# Redesigning a minibinder against Apis dorsata phospholipase A2

The target, phospholipase A2 from Apis dorsata: IIYPGTLWCGHGNVSSSPDELGRFKHTDSCCRSHDMCPDVMSAGESKHGLTNTASHTRLSCDCDDKFYDCLKNSSDTISSYFVGEMYFNILDTKCYKLEHPVTGCGKRTEGRCLNYTVDKSKPKVYQWFDLRKY

The starting minibinder, 78 residues long: NKNSLMSPEVEEYLKKHASLEELLEYLEGAKRTLDLAIKQYEKVKDKDSEKAKELIKMMKEIVDFMIKLVDIMIKKLQ

The two are predicted to dock like this:
């Protein structure tokens, strides 16, 4: 299902070419870049020593952070708001990245960790992290 | 803030510049967002949890936005 007025926002895409964008060009450009993330885990896939137990694809934190910022800076205010709400707030997903082993959470807001505490004496390993609230 | 989606600026844009077809498309997008929120709410085991309360709040805000869109559409039809 693709968000109305976009070709790239949702499950898969309906674009006839990599350059084609829907009516909401700024939102859709953000989604296109997100869809082109080079480091993803499909539903049920294991990668980097992690397993994606969600029913949807999960991405590297680099891709999700860029997506967040792209949507926040979009001139397509309404479509970007809803796409951001769906992905970051409603879907309840996580991202993965290399980081020193997490030892706890220094600050939590609305069920999300804002500030992870880590053991910097140990090498970085792939782990799951909360997304920012949109 | 959460009310910023239908800020005075957004409302003025919709009243002045959005066609009926564009308003219907925004309404469809809001409906898809509402559908996802409902689906996620159904999955929450504890309906008194922080997650459940946040989903209810989001559903209500989405519906409020949809009502405002319909109000604008009605005025364009008059």
């Amino acid at each position: 299902i693709i968000y109305p007025g976009t070709l790239w926002c949702g499950h898969g895409n309906v674009s006839s070419s990599p350059d084609e964008l829907g009516r909401f060009k700024h939102t859709d450009s953000c989604c296109r870049s997100h869809d082109m993330c080079p480091d993803v885990m499909s539903a049920g896939e294991s990668k980097h020593g992690l397993t994606n137990t969600a029913s949807h694809t999960r991405l590297s934190c680099d891709c999700d952070d860029k997506f967040y910022d792209c949507l926040k800076n979009s001139s397509d205010t309404i479509s970007s708001y809803f796409v951001g709400e769906m992905y970051f707030n409603i879907l309840d997903t996580k991202c993965y990245k290399l980081e020193h082993p997490v030892t706890g959470c220094g600050k939590r807001t609305e069920g999300r960790c804002l500030n992870y505490t880590v053991d910097k004496s140990k090498p970085k390993v792939y782990q799951w992290f909360d997304l920012r609230k949109y | 803030n959460k009310n910023s989606l239908m800020s005075p600026e957004v409302e003025e844009y919709l009243k002045k510049h959005a066609s009926l077809e564009e308003l219907l498309e925004y309404l469809e997008g809001a409906k898809r967002t509402l559908d996802l929120a409902i689906k996620q709410y159904e999955k929450v085991k504890d309906k008194d949890s922080e997650k459940a309360k946040e989903l209810i709040k989001m559903m209500k805000e989405i519906v409020d936005f949809m009502i405002k869109l319909v109000d604008i559409m009605i005025k364009k039809l008059q």

The site centers on a helical stretch of the target that presents the largely hydrophobic I78, Y81, F82, M86 and I90. Beside it lie the target's N-terminal residues and a loop carrying R23 and F24. The binder meets this surface mainly with helix 2, supported by helices 1 and 3 and its N-terminal loop.

All structures and outcomes here are computed rather than measured. Each design is compared with the baseline, the best design up to that point. Residues belong to the binder unless identified as the target's.

## Design 1: E25W, Y26L, E50S

In helix 2, E25 forms a salt bridge with target R23, and Y26 lies against target F24 and I78. E50, in helix 3, has no lasting contact. The design scores below the baseline and is dropped. W25 trades the salt bridge for target P4, L21 and F24, while L26 keeps tyrosine's partners. Losing either the charge pair or the ring at 26 could be responsible.

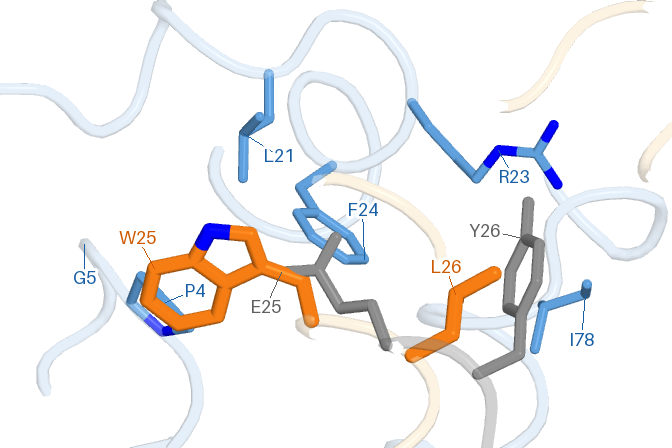
E25W and Y26L near target R23, F24 and I78, with old side chains gray, new ones orange and target residues blue. Throughout, dashed lines are the polar contacts of just the one model drawn; the text goes by what most predictions agree on, which may be fewer bonds.

## Design 2: Q40M, K51R

Q40, in helix 2, hydrogen-bonds to the backbone of target I90 and L91. K51, in helix 3, bonds to the backbone of target N89 and pairs with target D92. The result is a predicted gain, and both replacements stay. M40 rests on target I90, while R51 loses the salt bridge but bonds to the backbone of target N89 and I90. Arginine's multiple donors may take over some of glutamine's polar role, leaving methionine to supply hydrophobic contact.

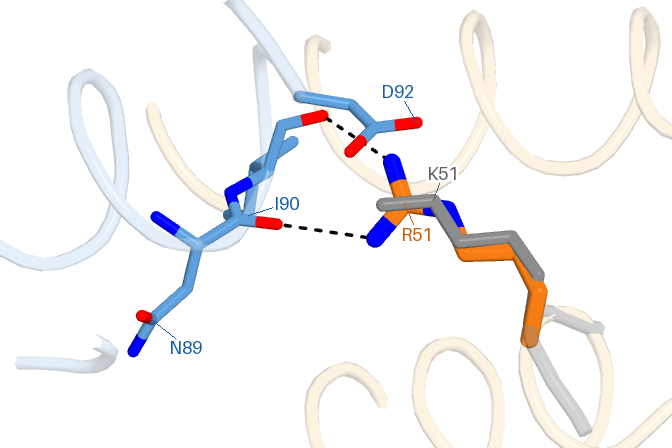
K51R beside target N89, I90 and D92.

## Design 3: E25R, M58K

E25 pairs with target R23, and M58, in helix 3, touches target N89 and I90. This design scores level with the baseline and is set aside. The binder shifts, with R25 bonding to the backbone of target G12 and K58 pairing with target E85. Lost contacts, including V10 against target I78, may cancel these additions.

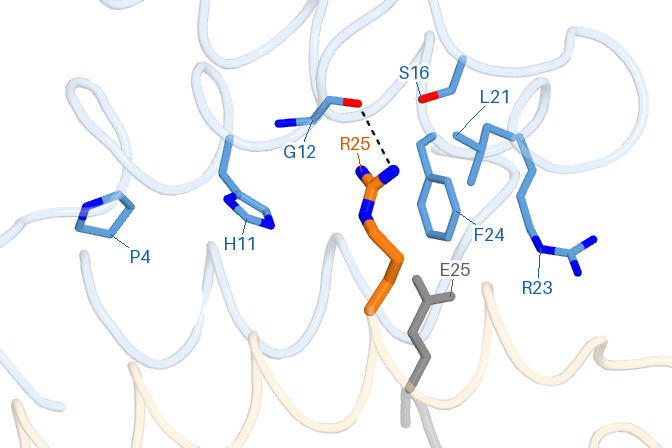
E25R among target G12, L21, R23 and F24.

## Design 4: R32N, L36N, M58I

In helix 2, R32 bonds to the backbone of target I2, and L36 covers target M86 and I90. M58 meets target N89 and I90. The prediction hardly moves, so the baseline stands. N32 only grazes the target, N36 loses target I90, and I58 contacts target E85 and I90. Opposing effects could be hidden in this combination.

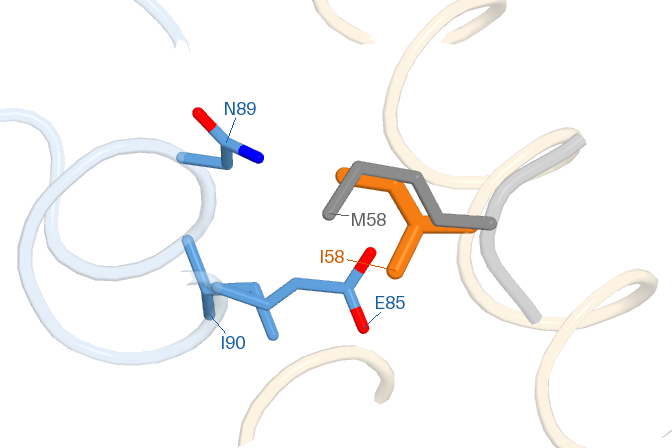
M58I with target E85, N89 and I90.

## Design 5: M58I

M58, lying against target N89 and I90, is now replaced alone. It comes out slightly ahead in the prediction, and I58 is kept. Isoleucine contacts target E85 and I90, where its stiffer, branched shape may fit better. By implication, the two asparagines in design 4 probably carry a small joint cost.

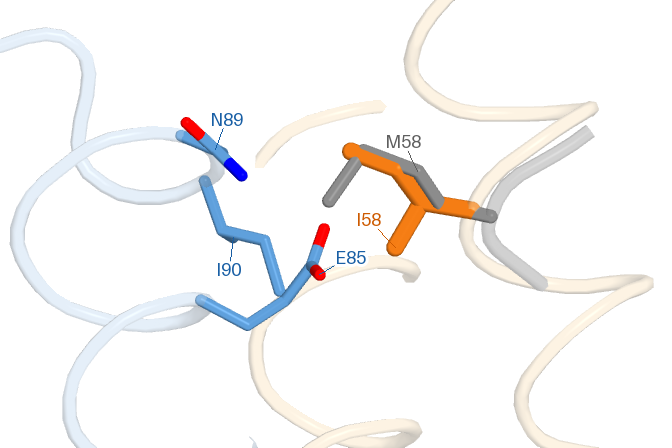
M58I near target E85, N89 and I90.

## Design 6: L5I, L36F

Loop residue L5 touches target I78, Y81 and F82, while L36 touches target M86 and I90. The pair is predicted to stabilize the complex and joins the baseline. I5 gives up target F82, whereas F36 adds target L91. Broader hydrophobic coverage by the ring is a plausible reason, though neither replacement is tested alone.

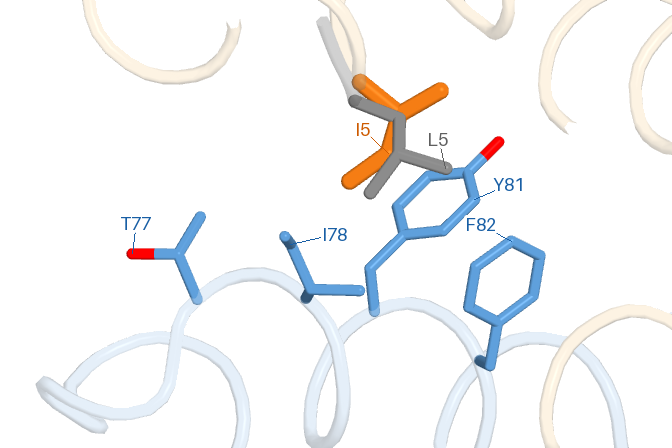
L5I beside target I78, Y81 and F82.

## Design 7: E25L, Y26H, I62T

E25 now touches target P4 and F24, bonds to the backbone of target G5 and pairs with target R23. Y26 meets target F24 and I78, and I62, in helix 3, brushes target F82. Together the replacements are expected to enhance affinity, and all carry forward.

L25 lies against target R23 and F24, H26 retains tyrosine's partners, and T62 remains marginal. E21 now pairs with target R23, so the binder may gain a nonpolar contact while still balancing that charge.

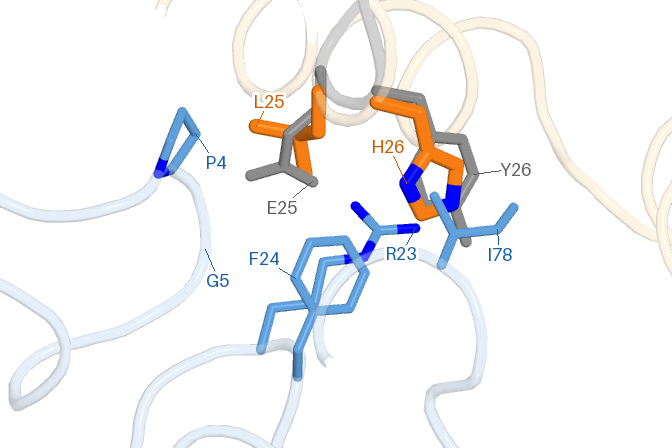
E25L and Y26H with target R23, F24 and I78.

## Design 8: S4P, E12K

S4, in the loop, grazes target Y81, and E12, in helix 1, makes no stable contact. There is no clear predicted change, and neither is kept. The new proline sits more fully against target Y81, apparently to little benefit.

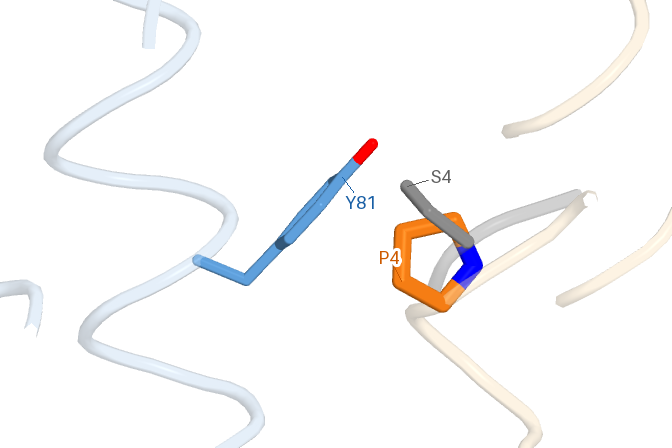
The binder's S4P next to target Y81.

## Design 9: E21D

E21, in helix 2, forms a salt bridge with target R23. Shortening it scores about even with the baseline, so glutamate stays. D21 scarcely reaches the arginine, which suggests that this bridge contributes little.

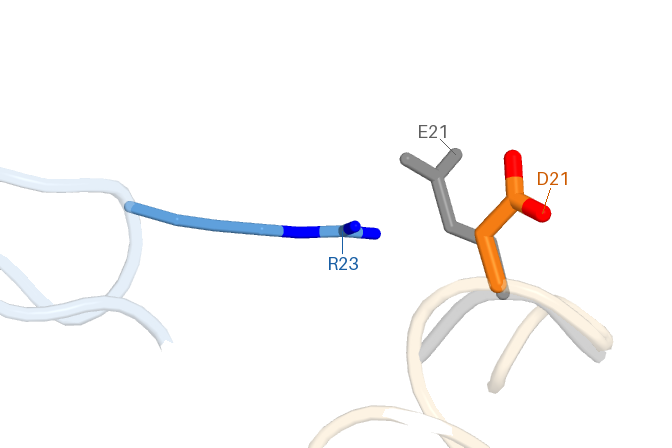
E21D beside target R23.

## Design 10: A30M, T33F

These small helix 2 residues both face target F82, and T33 also touches target M86. Enlarging them gives a predicted loss, and they are left as they were. F33 adds target E85 and I90, but A37 loses target I90 and R51 loses its bond to target N89. Bulk at the center may push neighboring contacts apart.

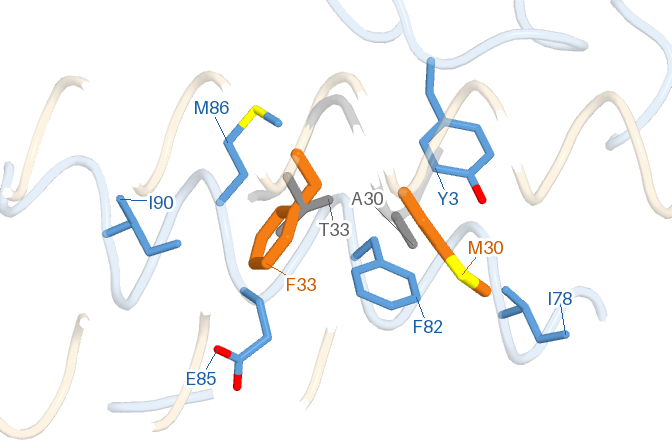
T33F and A30M near target F82, E85, M86 and I90.

## Design 11: I5L, H26Y, R32M

I5 contacts target I78 and Y81, and H26 contacts target F24 and I78. R32 touches target I1 and P4 and bonds to the backbone of target I2. The design roughly ties in the prediction and is not adopted. M32 spreads across target I1 through P4 and M86, L5 exchanges target I78 for F82, and Y26 keeps the same partners. The two reversions could mask an effect of methionine.

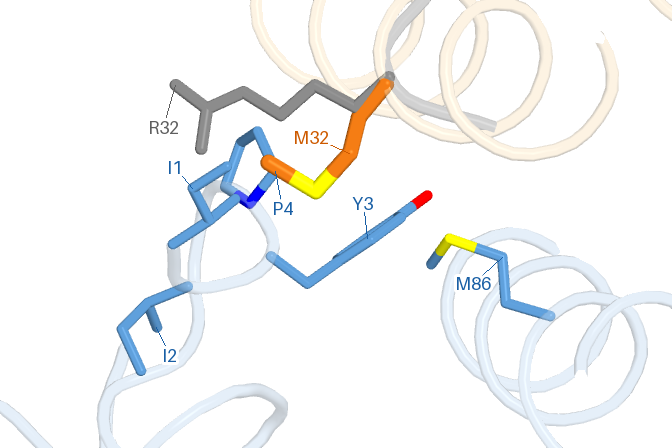
R32M among target I1, I2, Y3, P4 and M86.

## Design 12: R32M, V63I

R32 again starts against the target's N-terminus, while V63, in helix 3, has no persistent contact. This combination scores slightly above the baseline and replaces it. M32 loses the backbone bond but contacts target I1 through P4 and M86. A flexible nonpolar chain probably suits that patch, although I63 could contribute from within the binder.

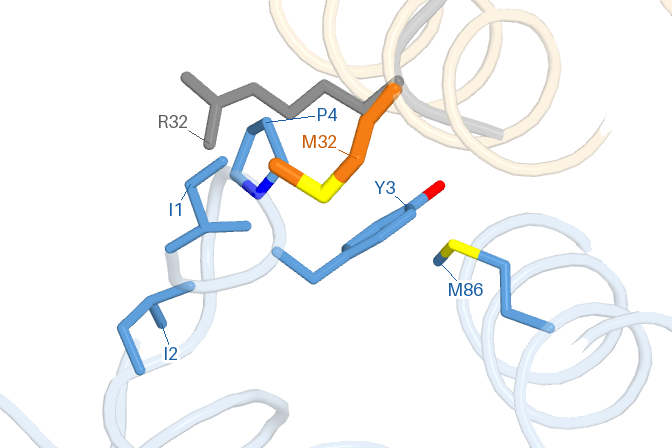
R32M with target I1 through P4 and M86.

## Design 13: H26L, E28M

H26 rests on target F24 and I78, and E28, also in helix 2, on target P4. The replacements are predicted to destabilize the complex and are discarded. Both keep their partners, but I5 loses target I78 and M32 loses target M86, perhaps reflecting a subtle change in fit.

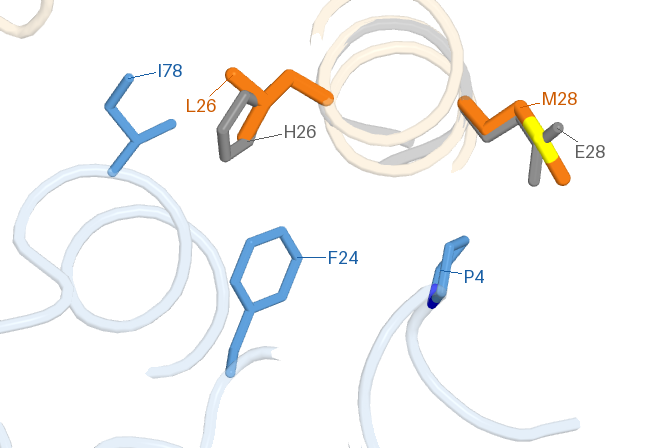
H26L and E28M near target P4, F24 and I78.

## Design 14: E22W, T33Y

E22, in helix 2, skims target R23 and F24, while T33 sits against target F82 and M86. The predicted loss is large, and the baseline holds. Y33 hydrogen-bonds to target E85 and W22 reaches target I78, but I5, V10 and L14 all lose that isoleucine. Either bulky replacement may pry the loop and helix 1 from their hydrophobic anchor.

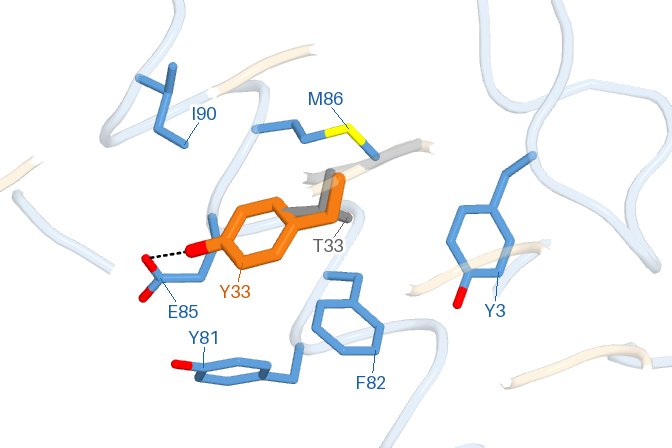
T33Y beside target F82, E85, M86 and I90.

## Design 15: E22Y, H26F

E22 lightly touches target R23 and F24, and H26 contacts target F24 and I78. The design comes out behind in the prediction and is dropped. Both new rings keep the old partners, so the contacts do not explain the loss.

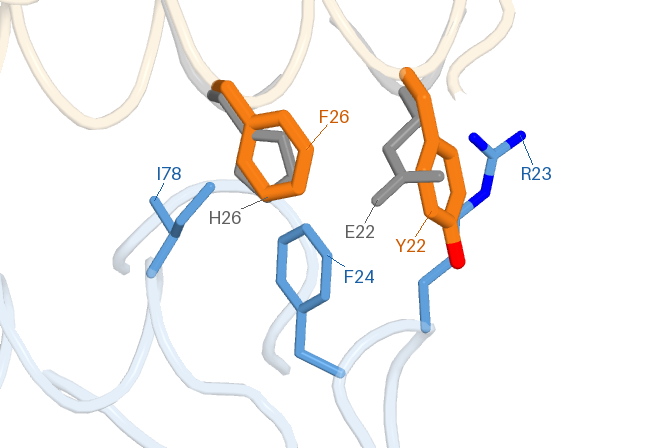
H26F and E22Y with target R23, F24 and I78.

## Design 16: L25K, I56L

L25 touches target P4, R23 and F24, while I56, in helix 3, lies off the interface. Predicted affinity is essentially unchanged, and the baseline remains. K25 retains only target F24, and E21 loses its salt bridge, suggesting a tolerant edge of the site.

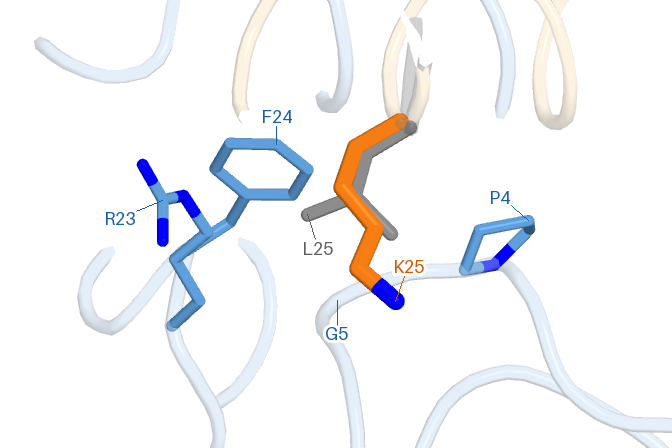
L25K near target P4, R23 and F24.

## Design 17: E21D

This replacement recurs on the newer baseline, where E21 still pairs with target R23. It again scores level and is not kept. D21 loses the bridge, reinforcing the inference that this charge pair is dispensable.

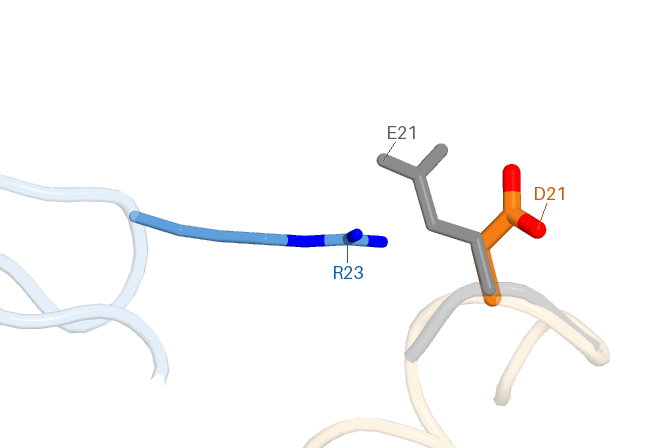
E21D next to target R23.

## Design 18: L25V, H26V, E28Y

L25 meets target P4, R23 and F24, H26 meets target F24 and I78, and E28 meets target P4. The set is expected to reduce affinity and is rejected. V25 and Y28 keep their partners, but V26 loses target F24 and M32 loses target M86. Valine may be too short at 26, though its effect is not isolated.

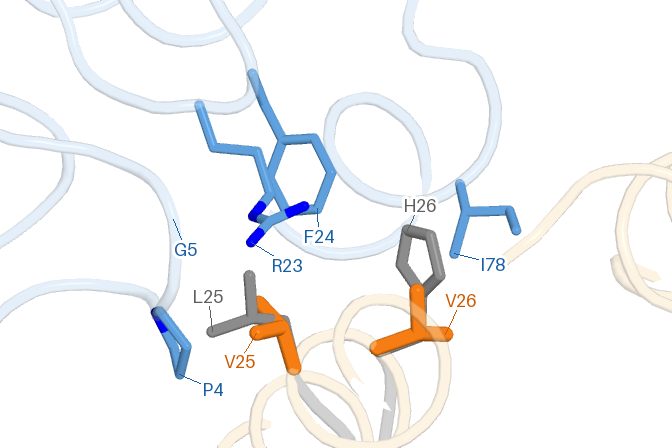
L25V and H26V among target P4, R23, F24 and I78.

## The resulting binder

Design 12 is the best overall, with a large predicted gain over the start. It carries L5I, E25L, Y26H, R32M, L36F, Q40M, K51R, M58I, I62T and V63I.

Its sequence: NKNSIMSPEVEEYLKKHASLEELLLHLEGAKMTLDFAIKMYEKVKDKDSERAKELIKIMKETIDFMIKLVDIMIKKLQ

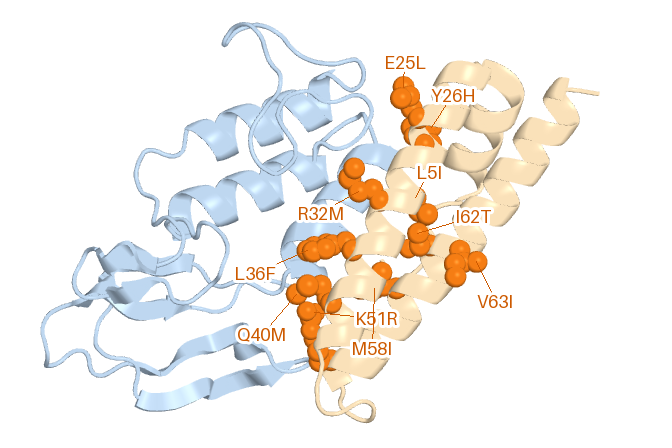
The final complex, with the target pale blue, the binder pale orange and side chains that differ from the start as orange spheres.

## What this target wants from a binder

The predictions favor hydrophobic coverage of the target's helical face. I5, V10, L14 and F65 gather around target I78, while F36, M40, L55 and I58 surround target I90. M32 spans the target's N-terminus and M86, and R51 donates hydrogen bonds to the target backbone. Among the retained replacements, only M58I is tested alone, so the others are supported as combinations.

Position 26 appears to suit a ring with a polar group, histidine or tyrosine. Every design with leucine, valine or phenylalanine there scores lower, although each carries other replacements. Opposite target F82, the predictions favor keeping A30 and T33 small. The salt bridge from E21 to target R23 seems optional, and position 25 tolerates both leucine and charged side chains.

The predictions argue against large aromatic residues at 33 and, more tentatively, at 22. Above all, they disfavor added bulk that makes new contacts at the expense of the existing packing around target I78 and I90.